The target here is arsenate reductase from a Flavobacteriales bacterium, possibly a single domain of it, and the binder is a nanobody. Residues are numbered straight along each chain as shown, not by an antibody scheme. The complexes were modelled and the effects on binding predicted from those models, so nothing below was measured.

Target sequence: MKIYHNPRCSKSRNTLSALQQKSNNIEVIFYLKTSFKKNEILDILKKLNKNPFELIRKQEKIWKEKYQKRNITDQNEIIRILIKHPILIERPILIGEKFGVIGRDIESIEQFFHQEGI

Starting nanobody: QVQLVESGGGLVQPGGSLRLSCAASGSAVRLYGVGWYRQAPGEQRESVASMLVNGSTSYADSVKGRFTISRDNAKNTVALQMNSLKPEDTAVYYCHADGLDDDDDDQYWGQGTQVTVSS

Predicted structure:
């Protein structure tokens, strides 16, 4: 199992703690330092069952200043932007073998535990 | 390194249909995010349809329900079916392929094909 983690985010820290109490087999990915490869983001989107626009943290300063007014509709351009600016990606992301969630609420975290059998 | 060549543009009456085709060579189109952009005189180039590598599609609001992007991996082509055409759809249409890298050099464009919607 993987968690895409931002240690400066309280929801990311709380979700990591909850996951660590359920399993010893967790890869913690500090995505702001390692960044993403294109195939990695595509796999995440598939497991989340989400389009790229649903990953965007629209409150981030860089989104508001550089991208918001462009009214981008090209999904491929959004993926390119998220790779370039990983801070824009909603966190934390929990990734199992065939399923993933954005682990920001208890319902999503519990759904992930159920799907992974933990 | 993919090369893209569009075809199928032309003059059509309002309410008509056109099918644009984009032939890819040099690489398999299924390895790229693909899309169609358009540019009208005096306007910025805008995305009208996009498709992820996994086949998921998205459309600009102005064309939803009228335009359909498709990909044929066996023929190595991308297509845009345009129905219920309006004068506002008049533009040069460009095929686009994106390697999904943060480097702008991994994006490829066709030469464009003119679509004119006029009575």
């Amino acid at each position: 199992m993987k968690i895409y983690h931002n240690p400066r985010c309280s929801k990311s820290r709380n979700t990591l703690s909850a996951l660590q109490q359920k399993s010893n087999n967790i890869e913690v990915i500090f995505y702001l330092k390692t960044s993403f490869k294109k195939n990695e983001i595509l796999d995440i989107l598939k497991k989340l069952n989400k389009n790229p626009f649903e990953l965007i943290r629209k409150q981030e300063k860089i989104w508001k200043e550089k991208y918001q007014k462009r009214n981008i509709t090209d999904q491929n351009e959004i993926i390119r932007i998220l790779i370039k600016h990983p801070i824009l990606i909603e966190r934390p992301i929990l990734i199992g073998e065939k399923f993933g969630v954005i682990g920001r609420d208890i319902e999503s975290i519990e759904q992930f535990f159920h799907q992974e059998g933990i | 390194q993919v090369q893209l060549v569009e075809s199928g543009g032309g003059l059509v009456q309002p309410g008509g249909s056109l099918r644009l085709s984009c032939a890819a060579s040099g690489s398999a189109v299924r390895l790229y995010g693909v899309g169609w952009y358009r540019q009208a005189p005096g306007e910025q180039r805008e995305s009208v349809a996009s498709m992820l590598v996994n086949g998921s599609t998205s459309y600009a609001d102005s064309v939803k329900g009228r335009f359909t992007i498709s990909r044929d991996n066996a023929k190595n082509t991308v297509a845009l079916q345009m129905n219920s055409l309006k004068p506002e759809d008049t533009a040069v249409y460009y095929c686009h392929a994106d390697g999904l890298d943060d480097d702008d050099d991994d994006q490829y464009w066709g030469q464009g094909t003119q679509v004119t919607v006029s009575s």

In its modelled pose, the starting nanobody uses CDR2, CDR3 and a little of CDR1 and the framework. CDR2 covers the target's Thr73 to Asn76 stretch: the binder's Ser50 hydrogen-bonds to the backbone of target Gln75, while Leu52 packs on target Pro52, Gln75, Asn76 and Ile79. The backbones of Val34 and Met51 hydrogen-bond to target Asn76, and framework Tyr37 hydrogen-bonds to target Asp74. CDR3 lies over a basic area, where Asp98 forms a salt bridge with target Arg80 and the backbone of Gly99 hydrogen-bonds to target Lys38. Each mutant below is compared with the best design at that point, which I'll call the template.

The first mutant put leucine in place of Asp98 in CDR3. The aspartate packed on target Asn76 and held the salt bridge with target Arg80. The predicted effect was strongly negative, so the template stayed as it was. The model gave no reliable placement for the leucine. A likely reason is lost charge: leucine cannot pair with an arginine.

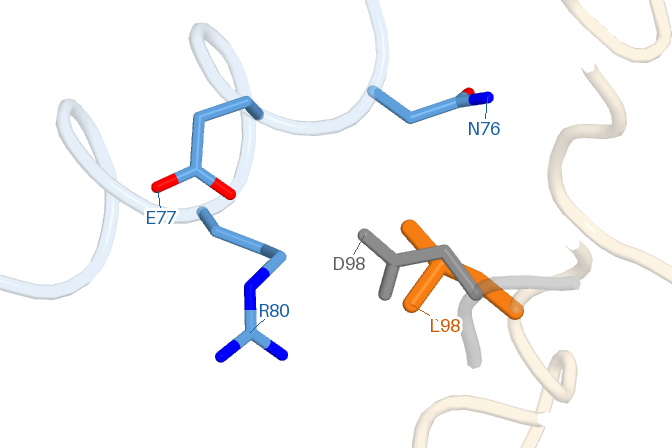
Leucine (orange) in place of the binder's Asp98 (gray), with target residues Asn76, Glu77 and Arg80 in blue. Only one of the repeated predictions is pictured each time, with dashes for its possible hydrogen bonds; a bond that most other predictions lack is treated as absent in the text.

The next mutant carried two substitutions: asparagine in place of Ser58, at the end of CDR2, and alanine in place of Leu100 in CDR3. Ser58 packed on target Gln75; Leu100 packed on target Lys38, Asn76 and Ile79. The pair came out ahead in the prediction and became the new template. Asn58 kept the packing on Gln75 and added a side-chain hydrogen bond to the backbone of target Thr73, while Ala100 had no steady contact. Asp98 also gained a salt bridge with target Lys38. The new polar contact at position 58 may have helped, but the two changes were never separated.

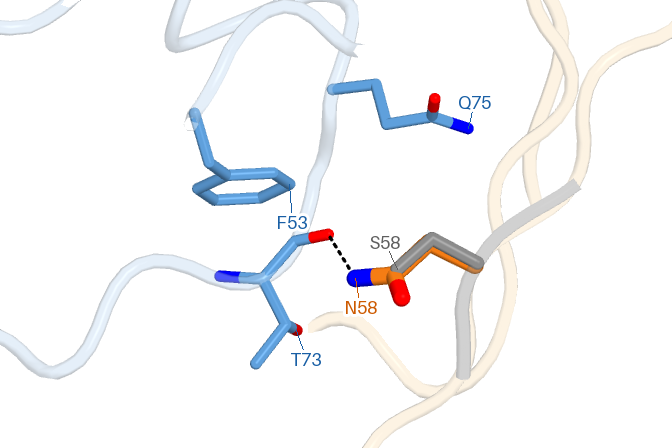
Asparagine in place of the binder's Ser58, with target residues Phe53, Thr73 and Gln75.

Three CDR2 substitutions followed on that template: phenylalanine in place of Ser50, threonine in place of Val53 and glycine in place of Tyr59. Ser50 packed on target Asp74 and hydrogen-bonded to the backbone of Gln75, Val53 packed on target Leu42, and Tyr59 only grazed target Thr73. This mutant was predicted to destabilize the complex by a wide margin and was dropped. Its interface could not be modelled with confidence. Phenylalanine is bulky and cannot replace serine's hydrogen bond, which may be part of the problem.

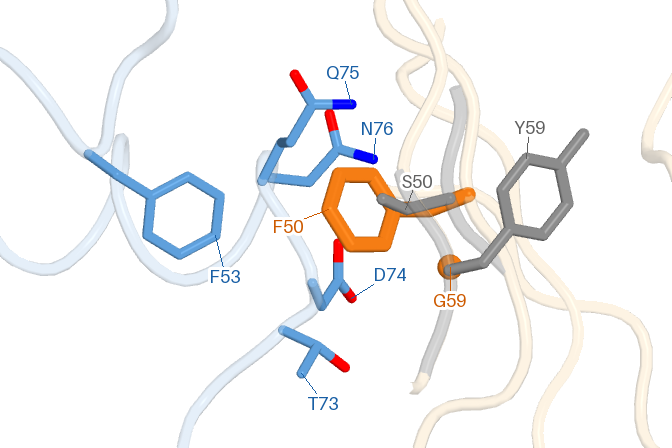
Phenylalanine in place of Ser50 and glycine in place of Tyr59, the variant laid onto the earlier design's pose, with target residues Phe53, Thr73, Asp74, Gln75 and Asn76.

Another mutant placed leucine at two positions, replacing Asn58 and Gly99. In the template, Asn58 hydrogen-bonded to the backbone of target Thr73 and packed on Gln75, and the backbone of Gly99 hydrogen-bonded to target Lys38. The double mutant fell far behind in the prediction, and the template was kept. No dependable pose came out, so the new contacts are unknown. Leucine's side chain cannot make the hydrogen bond that Asn58 made, which plausibly contributed.

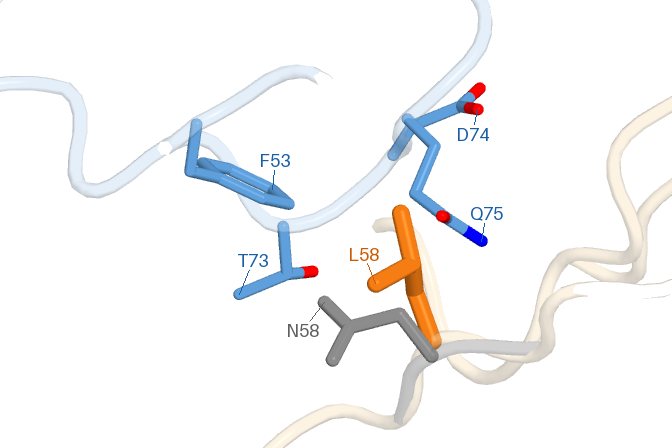
Leucine in place of the binder's Asn58, the variant laid onto the earlier design's pose, with target residues Phe53, Thr73, Asp74 and Gln75.

Next came alanine in place of Ser50 together with lysine in place of Asp101. Ser50 had its usual contacts with target Asp74 and Gln75; Asp101, in CDR3, sat loosely near target Lys37, Lys38 and Asn39. The predicted effect was again strongly negative, and neither change was kept. Ala50 still packed on Asp74 but lost the hydrogen bond to Gln75. Thr57 and Asn58 picked up new bonds to Gln75, while Ser56 lost its backbone bond there. Lys101 stayed near Lys38, and like charges close together probably did not help.

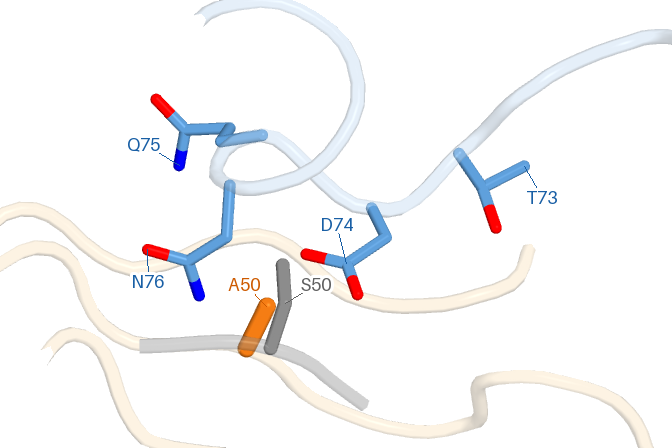
Alanine in place of the binder's Ser50, with target residues Thr73, Asp74, Gln75 and Asn76.

A triple mutant then had tyrosine in place of Asn58, asparagine in place of Asp98 and threonine in place of Asp101. Asn58 held the Thr73 backbone, Asp98 bridged target Lys38 and Arg80, and Asp101 had only loose contact with the target's Lys37 to Asn39. It came out far behind in the prediction, leaving the template unchanged. The model offered no trustworthy interface. Asparagine is close in size to aspartate but uncharged, so losing the salt bridges is a reasonable suspect, though the other two changes may share the blame.

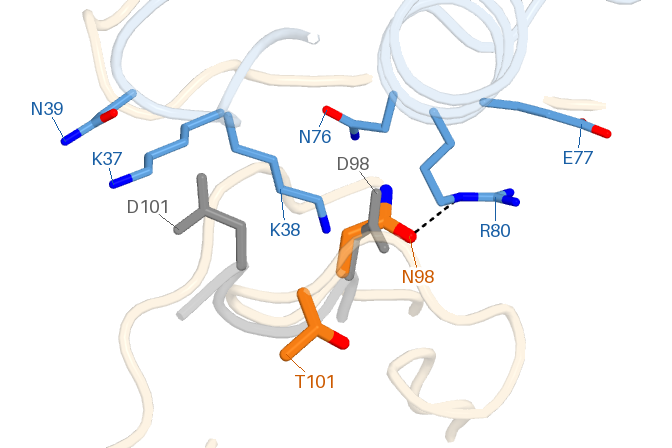
Asparagine in place of Asp98 and threonine in place of Asp101, with target residues Lys37, Lys38, Asn39, Asn76, Glu77 and Arg80.

Another triple mutant combined phenylalanine in place of Val34, threonine in place of Val53 and arginine in place of Ser56. The backbone of Val34 hydrogen-bonded to target Asn76, Val53 packed on target Leu42, and Ser56 hydrogen-bonded to target Gln75 through both backbone and side chain. This one was predicted to be strongly destabilizing and was not carried forward. Phe34 and Thr53 were left with only slight contact. Arg56 reached target Asn49, Lys50 and Asn51 and kept its backbone bond to Gln75, but it put a positive charge beside a lysine, a possible cost.

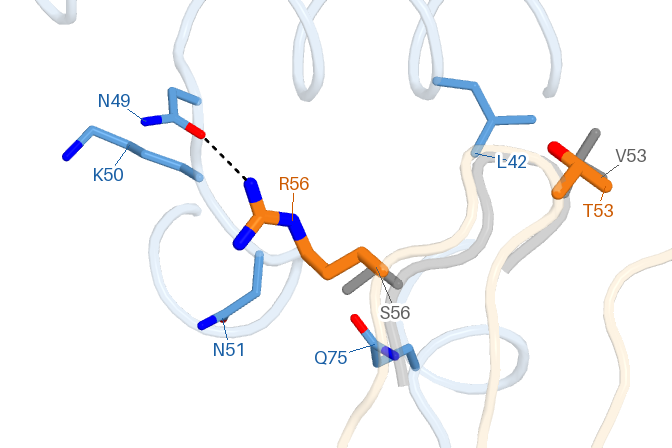
Arginine in place of Ser56 and threonine in place of Val53, with target residues Leu42, Asn49, Lys50, Asn51 and Gln75.

Position 56 was then changed alone, with leucine in place of the serine that bonded twice to target Gln75. The prediction put this mutant behind, by a less drastic margin, and the template stood. Leu56 packed on target Asn51 and Gln75 and kept the backbone bond, but its side chain could no longer hydrogen-bond. Further off, Tyr32 and Asp102 gained target contacts while Asp98 lost its salt bridge with Lys38. Greasy packing against polar neighbours was probably a poor exchange for a hydrogen bond.

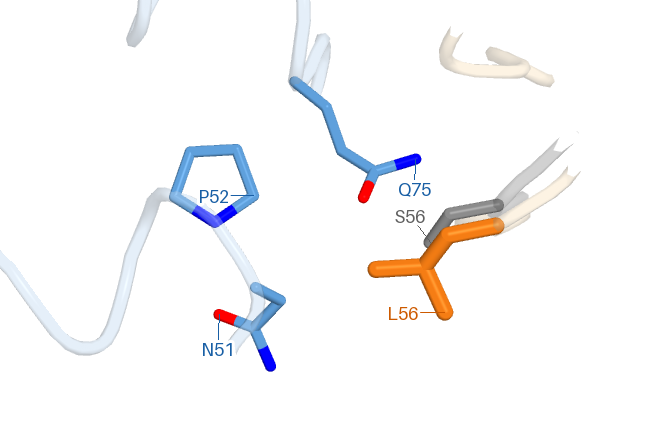
Leucine in place of the binder's Ser56, with target residues Asn51, Pro52 and Gln75.

Two milder-looking substitutions came next: threonine in place of Val34 and asparagine in place of Ser50. Val34 contributed its backbone bond to target Asn76, and Ser50 its contacts with target Asp74 and Gln75. The predicted effect was negative, though not among the largest, and the template was retained. Thr34 kept the backbone bond, and Asn50 made more hydrogen bonds than serine had, reaching target Thr73 as well as Gln75. The local contacts therefore don't explain the result. Across the interface, Asp98 lost its salt bridge with Lys38, which may be where the cost lay.

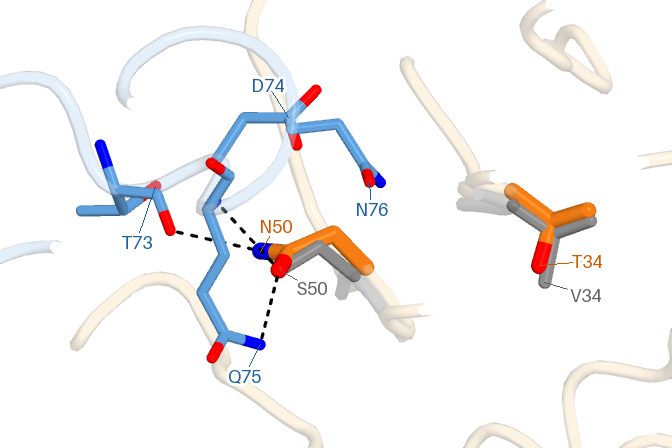
Asparagine in place of Ser50 and threonine in place of Val34, with target residues Thr73, Asp74, Gln75 and Asn76.

The following mutant had proline in place of both Ser50 and Val53, plus lysine in place of Asn58. These positions supplied, in turn, the bond to the Gln75 backbone, the packing on target Leu42 and the bond to the Thr73 backbone. It finished far behind in the prediction and was set aside. No interface could be read with confidence. Proline's side chain has no polar group to replace serine's hydrogen bond, which may be one factor among three changes.

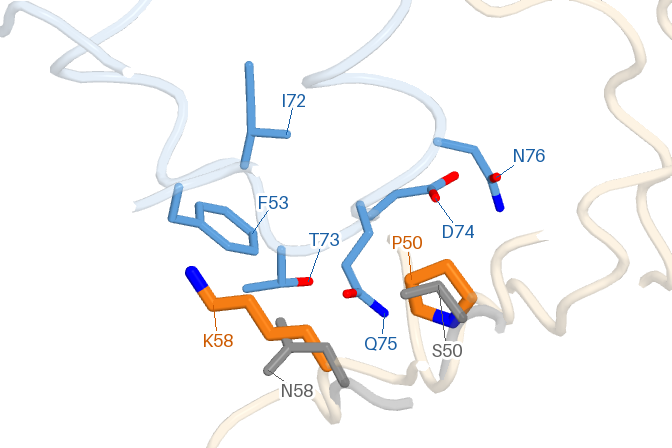
Proline in place of Ser50 and lysine in place of Asn58, the variant laid onto the earlier design's pose, with target residues Phe53, Ile72, Thr73, Asp74, Gln75 and Asn76.

Arginine in place of Leu52 was paired with valine in place of Tyr59. Leu52 is the main greasy contact of CDR2, packing on target Pro52, Gln75, Asn76 and Ile79; Tyr59 merely brushed Thr73. The pair was predicted to weaken the complex greatly, so the template did not change. The modelled pose was too uncertain to interpret. Swapping a greasy side chain for a charged one beside proline and isoleucine is a likely culprit.

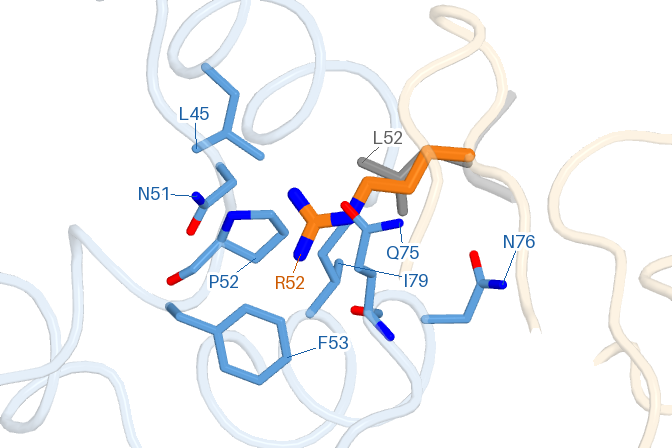
Arginine in place of the binder's Leu52, the variant laid onto the earlier design's pose, with target residues Leu45, Asn51, Pro52, Phe53, Gln75, Asn76 and Ile79.

A further triple mutant carried arginine in place of Asn54, serine in place of Asp101 and asparagine in place of Asp102. Asn54 and Asp102 had no steady target contact, and Asp101 had only its loose one near the lysines. The prediction favored the combination, and all three changes entered the template. Arg54 formed a salt bridge with target Asp43 and packed on Leu42; the backbone of Ser101 bonded to target Lys38; and Asn102 hydrogen-bonded to the backbone of target Phe36 and packed on Ile83. Tyr32 also gained contacts, while Asp98 lost its packing on Asn76. Opposite charges meeting at Arg54 offer a sensible partial reason, but the three were not tested apart.

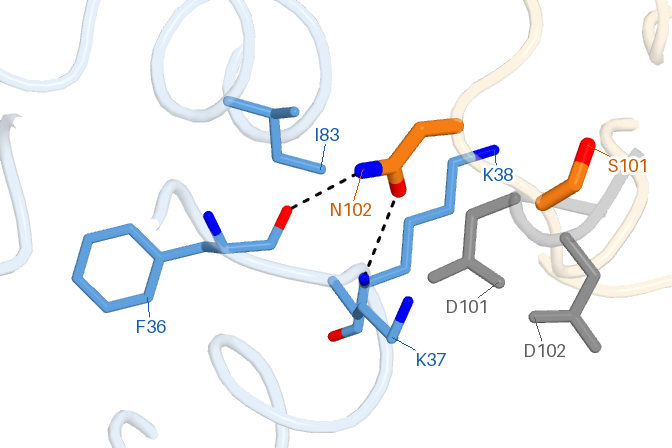
Asparagine in place of Asp102 and serine in place of Asp101, the old binder laid onto the new pose, with target residues Phe36, Lys37, Lys38 and Ile83.

Serine in place of Arg30, in CDR1, was tested by itself. The arginine had no steady contact with the target. The mutant came out ahead in the prediction, and Ser30 joined the template. The serine touched nothing steadily either, so any benefit had to be indirect. Leu52 and Asp98 now packed on target Asn76 and the Ser101 backbone bonded to target Arg80, while Tyr32 lost its contacts with Lys38, Asn39 and Leu42. Why this substitution caused that shift is not clear from the contacts.

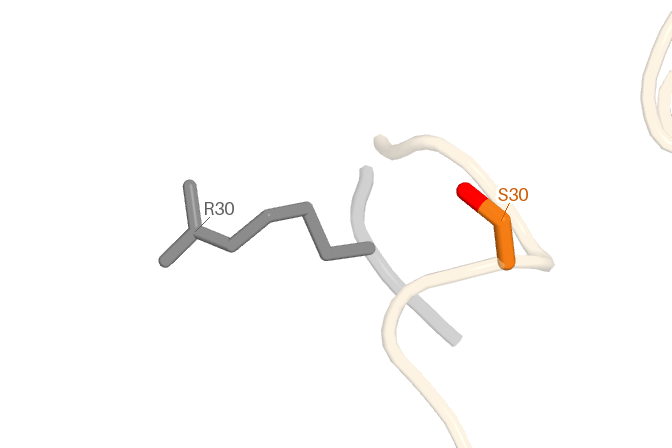
Serine in place of the binder's Arg30, the old binder laid onto the new pose, with no target residue close enough to be drawn.

On the updated template, one mutant combined alanine in place of Thr57, lysine in place of Tyr59 and threonine in place of Asp98. Thr57 and Tyr59 had only faint contacts, with target Gln75 and Thr73, while Asp98 bridged both Lys38 and Arg80. The predicted effect was heavily negative, and the set was rejected. Thr98 still hydrogen-bonded to Lys38 and packed on Asn76, but both salt bridges were gone. Asn102 moved its side-chain bond from the Phe36 backbone to that of Arg80. Losing the negative charge at 98 is the most plausible reason, though not an isolated one.

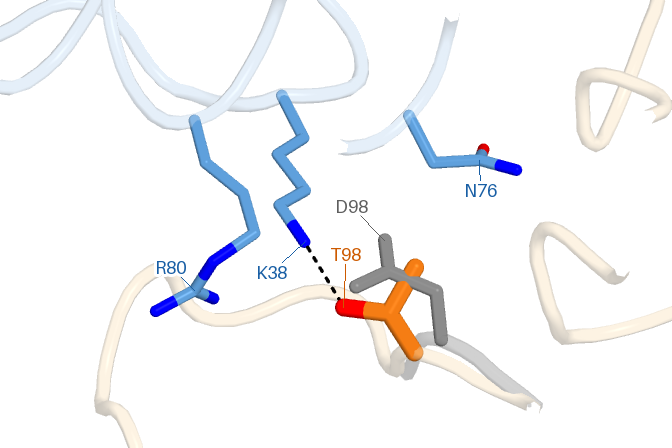
Threonine in place of the binder's Asp98, with target residues Lys38, Asn76 and Arg80.

Asparagine in place of Ser50 returned, now with glutamate in place of Asp104 and serine in place of Asp106. Ser50 hydrogen-bonded to target Gln75, Asp104 formed salt bridges with target Arg80 and Lys84, and the backbone of Asp106 bonded to Arg80. This mutant landed far behind in the prediction, and the template held. No pose was reliable enough to explain it. Glutamate keeps the negative charge, so charge loss at 104 cannot be the cause.

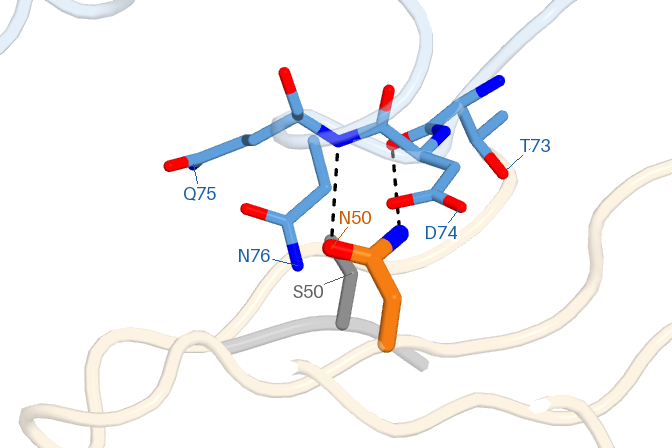
Asparagine in place of the binder's Ser50, with target residues Thr73, Asp74, Gln75 and Asn76.

Tyrosine in place of Ser101 was a single substitution in CDR3, where the serine's backbone hydrogen-bonded to target Arg80. It was predicted to destabilize the complex markedly and was not kept. Yet Tyr101 packed on target Leu42, Asn76 and Ile79 and hydrogen-bonded to Asn76. Meanwhile Asp98 lost its salt bridge with Lys38, and Asn102 lost its bonds to the backbones of Phe36 and Lys38. The large ring probably gained its own contacts at its neighbours' expense.

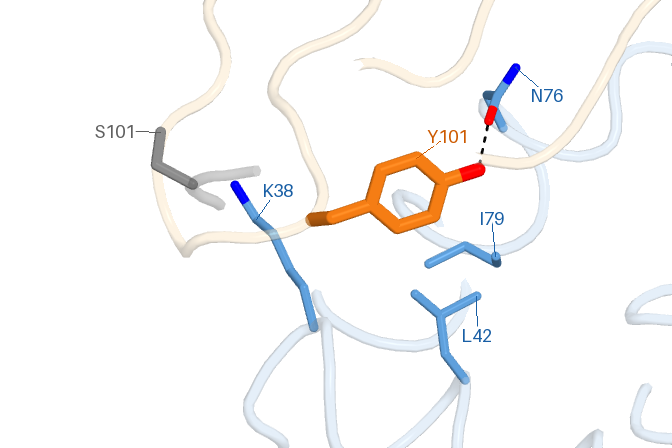
Tyrosine in place of the binder's Ser101, the old binder laid onto the new pose, with target residues Lys38, Leu42, Asn76 and Ile79.

Threonine in place of Gly99 was also tried alone. The glycine's contribution was its backbone hydrogen bond to target Lys38. The mutant came out well behind in the prediction, and Gly99 remained. Thr99 actually kept that bond, but Leu52 no longer packed on Ile79, the Ser101 backbone let go of Arg80, and Asn102 lost the Phe36 backbone. A side chain larger than glycine's may simply not suit this spot.

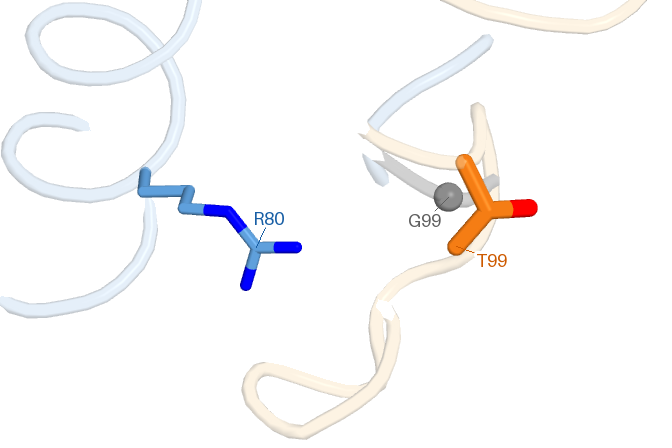
Threonine in place of the binder's Gly99, with target residue Arg80.

Phenylalanine in place of Leu52 kept a greasy side chain where leucine packed on target Pro52, Gln75, Asn76 and Ile79. Even so, the predicted effect was strongly negative, and the leucine stayed. The new interface could not be modelled reliably. Since phenylalanine is also nonpolar, its larger size is the likelier problem.

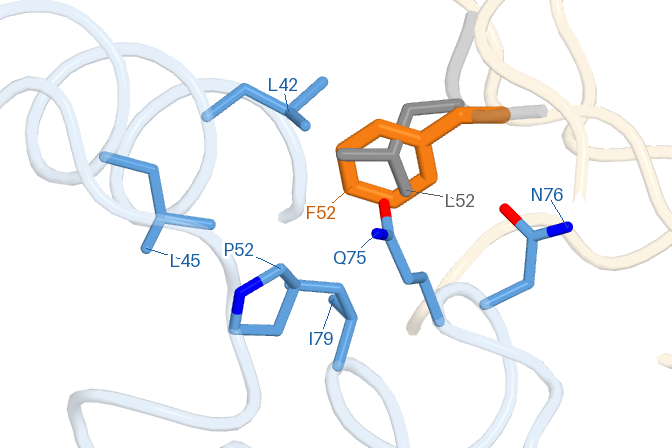
Phenylalanine in place of the binder's Leu52, with target residues Leu42, Leu45, Pro52, Gln75, Asn76 and Ile79.

The last mutant had glutamate in place of His96, arginine in place of Gly99 and tyrosine in place of Asp106. His96 lay lightly against target Asp74, while the backbones of Gly99 and Asp106 hydrogen-bonded to target Lys38 and Arg80. The prediction placed it far behind, and the template was left alone. Without a confident pose, the reason is a guess, but the substitutions put an acid near Asp74 and a base near Lys38, both like-charge pairings.

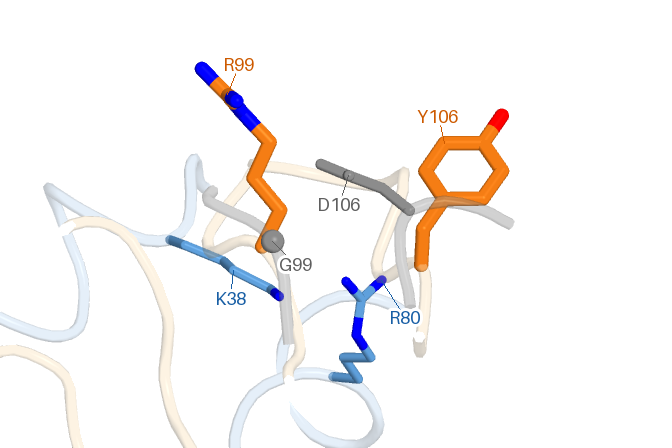
Arginine in place of Gly99 and tyrosine in place of Asp106, the variant laid onto the earlier design's pose, with target residues Lys38 and Arg80.

The best design overall was therefore the template that first carried Ser30, along with Asn54 to Arg, Ser58 to Asn, Leu100 to Ala, Asp101 to Ser and Asp102 to Asn. It is predicted to bind far better than the starting nanobody.

Final design: QVQLVESGGGLVQPGGSLRLSCAASGSAVSLYGVGWYRQAPGEQRESVASMLVRGSTNYADSVKGRFTISRDNAKNTVALQMNSLKPEDTAVYYCHADGASNDDDDQYWGQGTQVTVSS

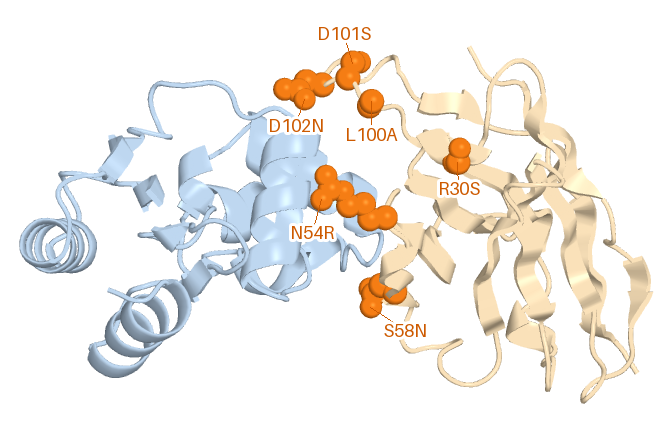
The whole final complex, with the target in pale blue, the binder in pale orange and the side chains that differ from the start shown as orange spheres.

Overall, the predictions favor a binder that matches two different surfaces. Around target Lys38, Arg80 and Lys84, they favor acids placed at particular points. Asp98 is the clearest: leucine alone, and asparagine or threonine in company, all came out far behind. Asp104 also forms salt bridges there, but its one replacement came with other changes. More acid is not automatically better, since neutral Ser101 and Asn102 arrived in a favored combination. At 101, a small residue looks preferable to tyrosine, and lysine there came out behind alongside a change at 50.

Next to that, position 99 appears to want glycine. Threonine alone was strongly unfavorable, and leucine and arginine did no better in combinations.

Against target Pro52, Gln75, Asn76 and Ile79, position 52 seems to want leucine specifically, neither the larger phenylalanine nor, with less certainty, arginine. Around target Thr73 to Gln75, small or modest polar side chains are favored: serine at 50 and 56, and asparagine at 58. The evidence is firmest at 56, where leucine was tested alone; every change at 50 and 58 had company. At 50, extra hydrogen bonds from asparagine did not bring a better prediction.

Near target Asp43, a basic residue such as Arg54 is a promising partner, though it too was never isolated. Finally, Arg30 shows that a residue without steady contacts can still matter, in a way these models don't explain. What the predictions advise against is bulk at 99 and 101, loss of the charge at 98, and judging a substitution only by the contacts it makes itself.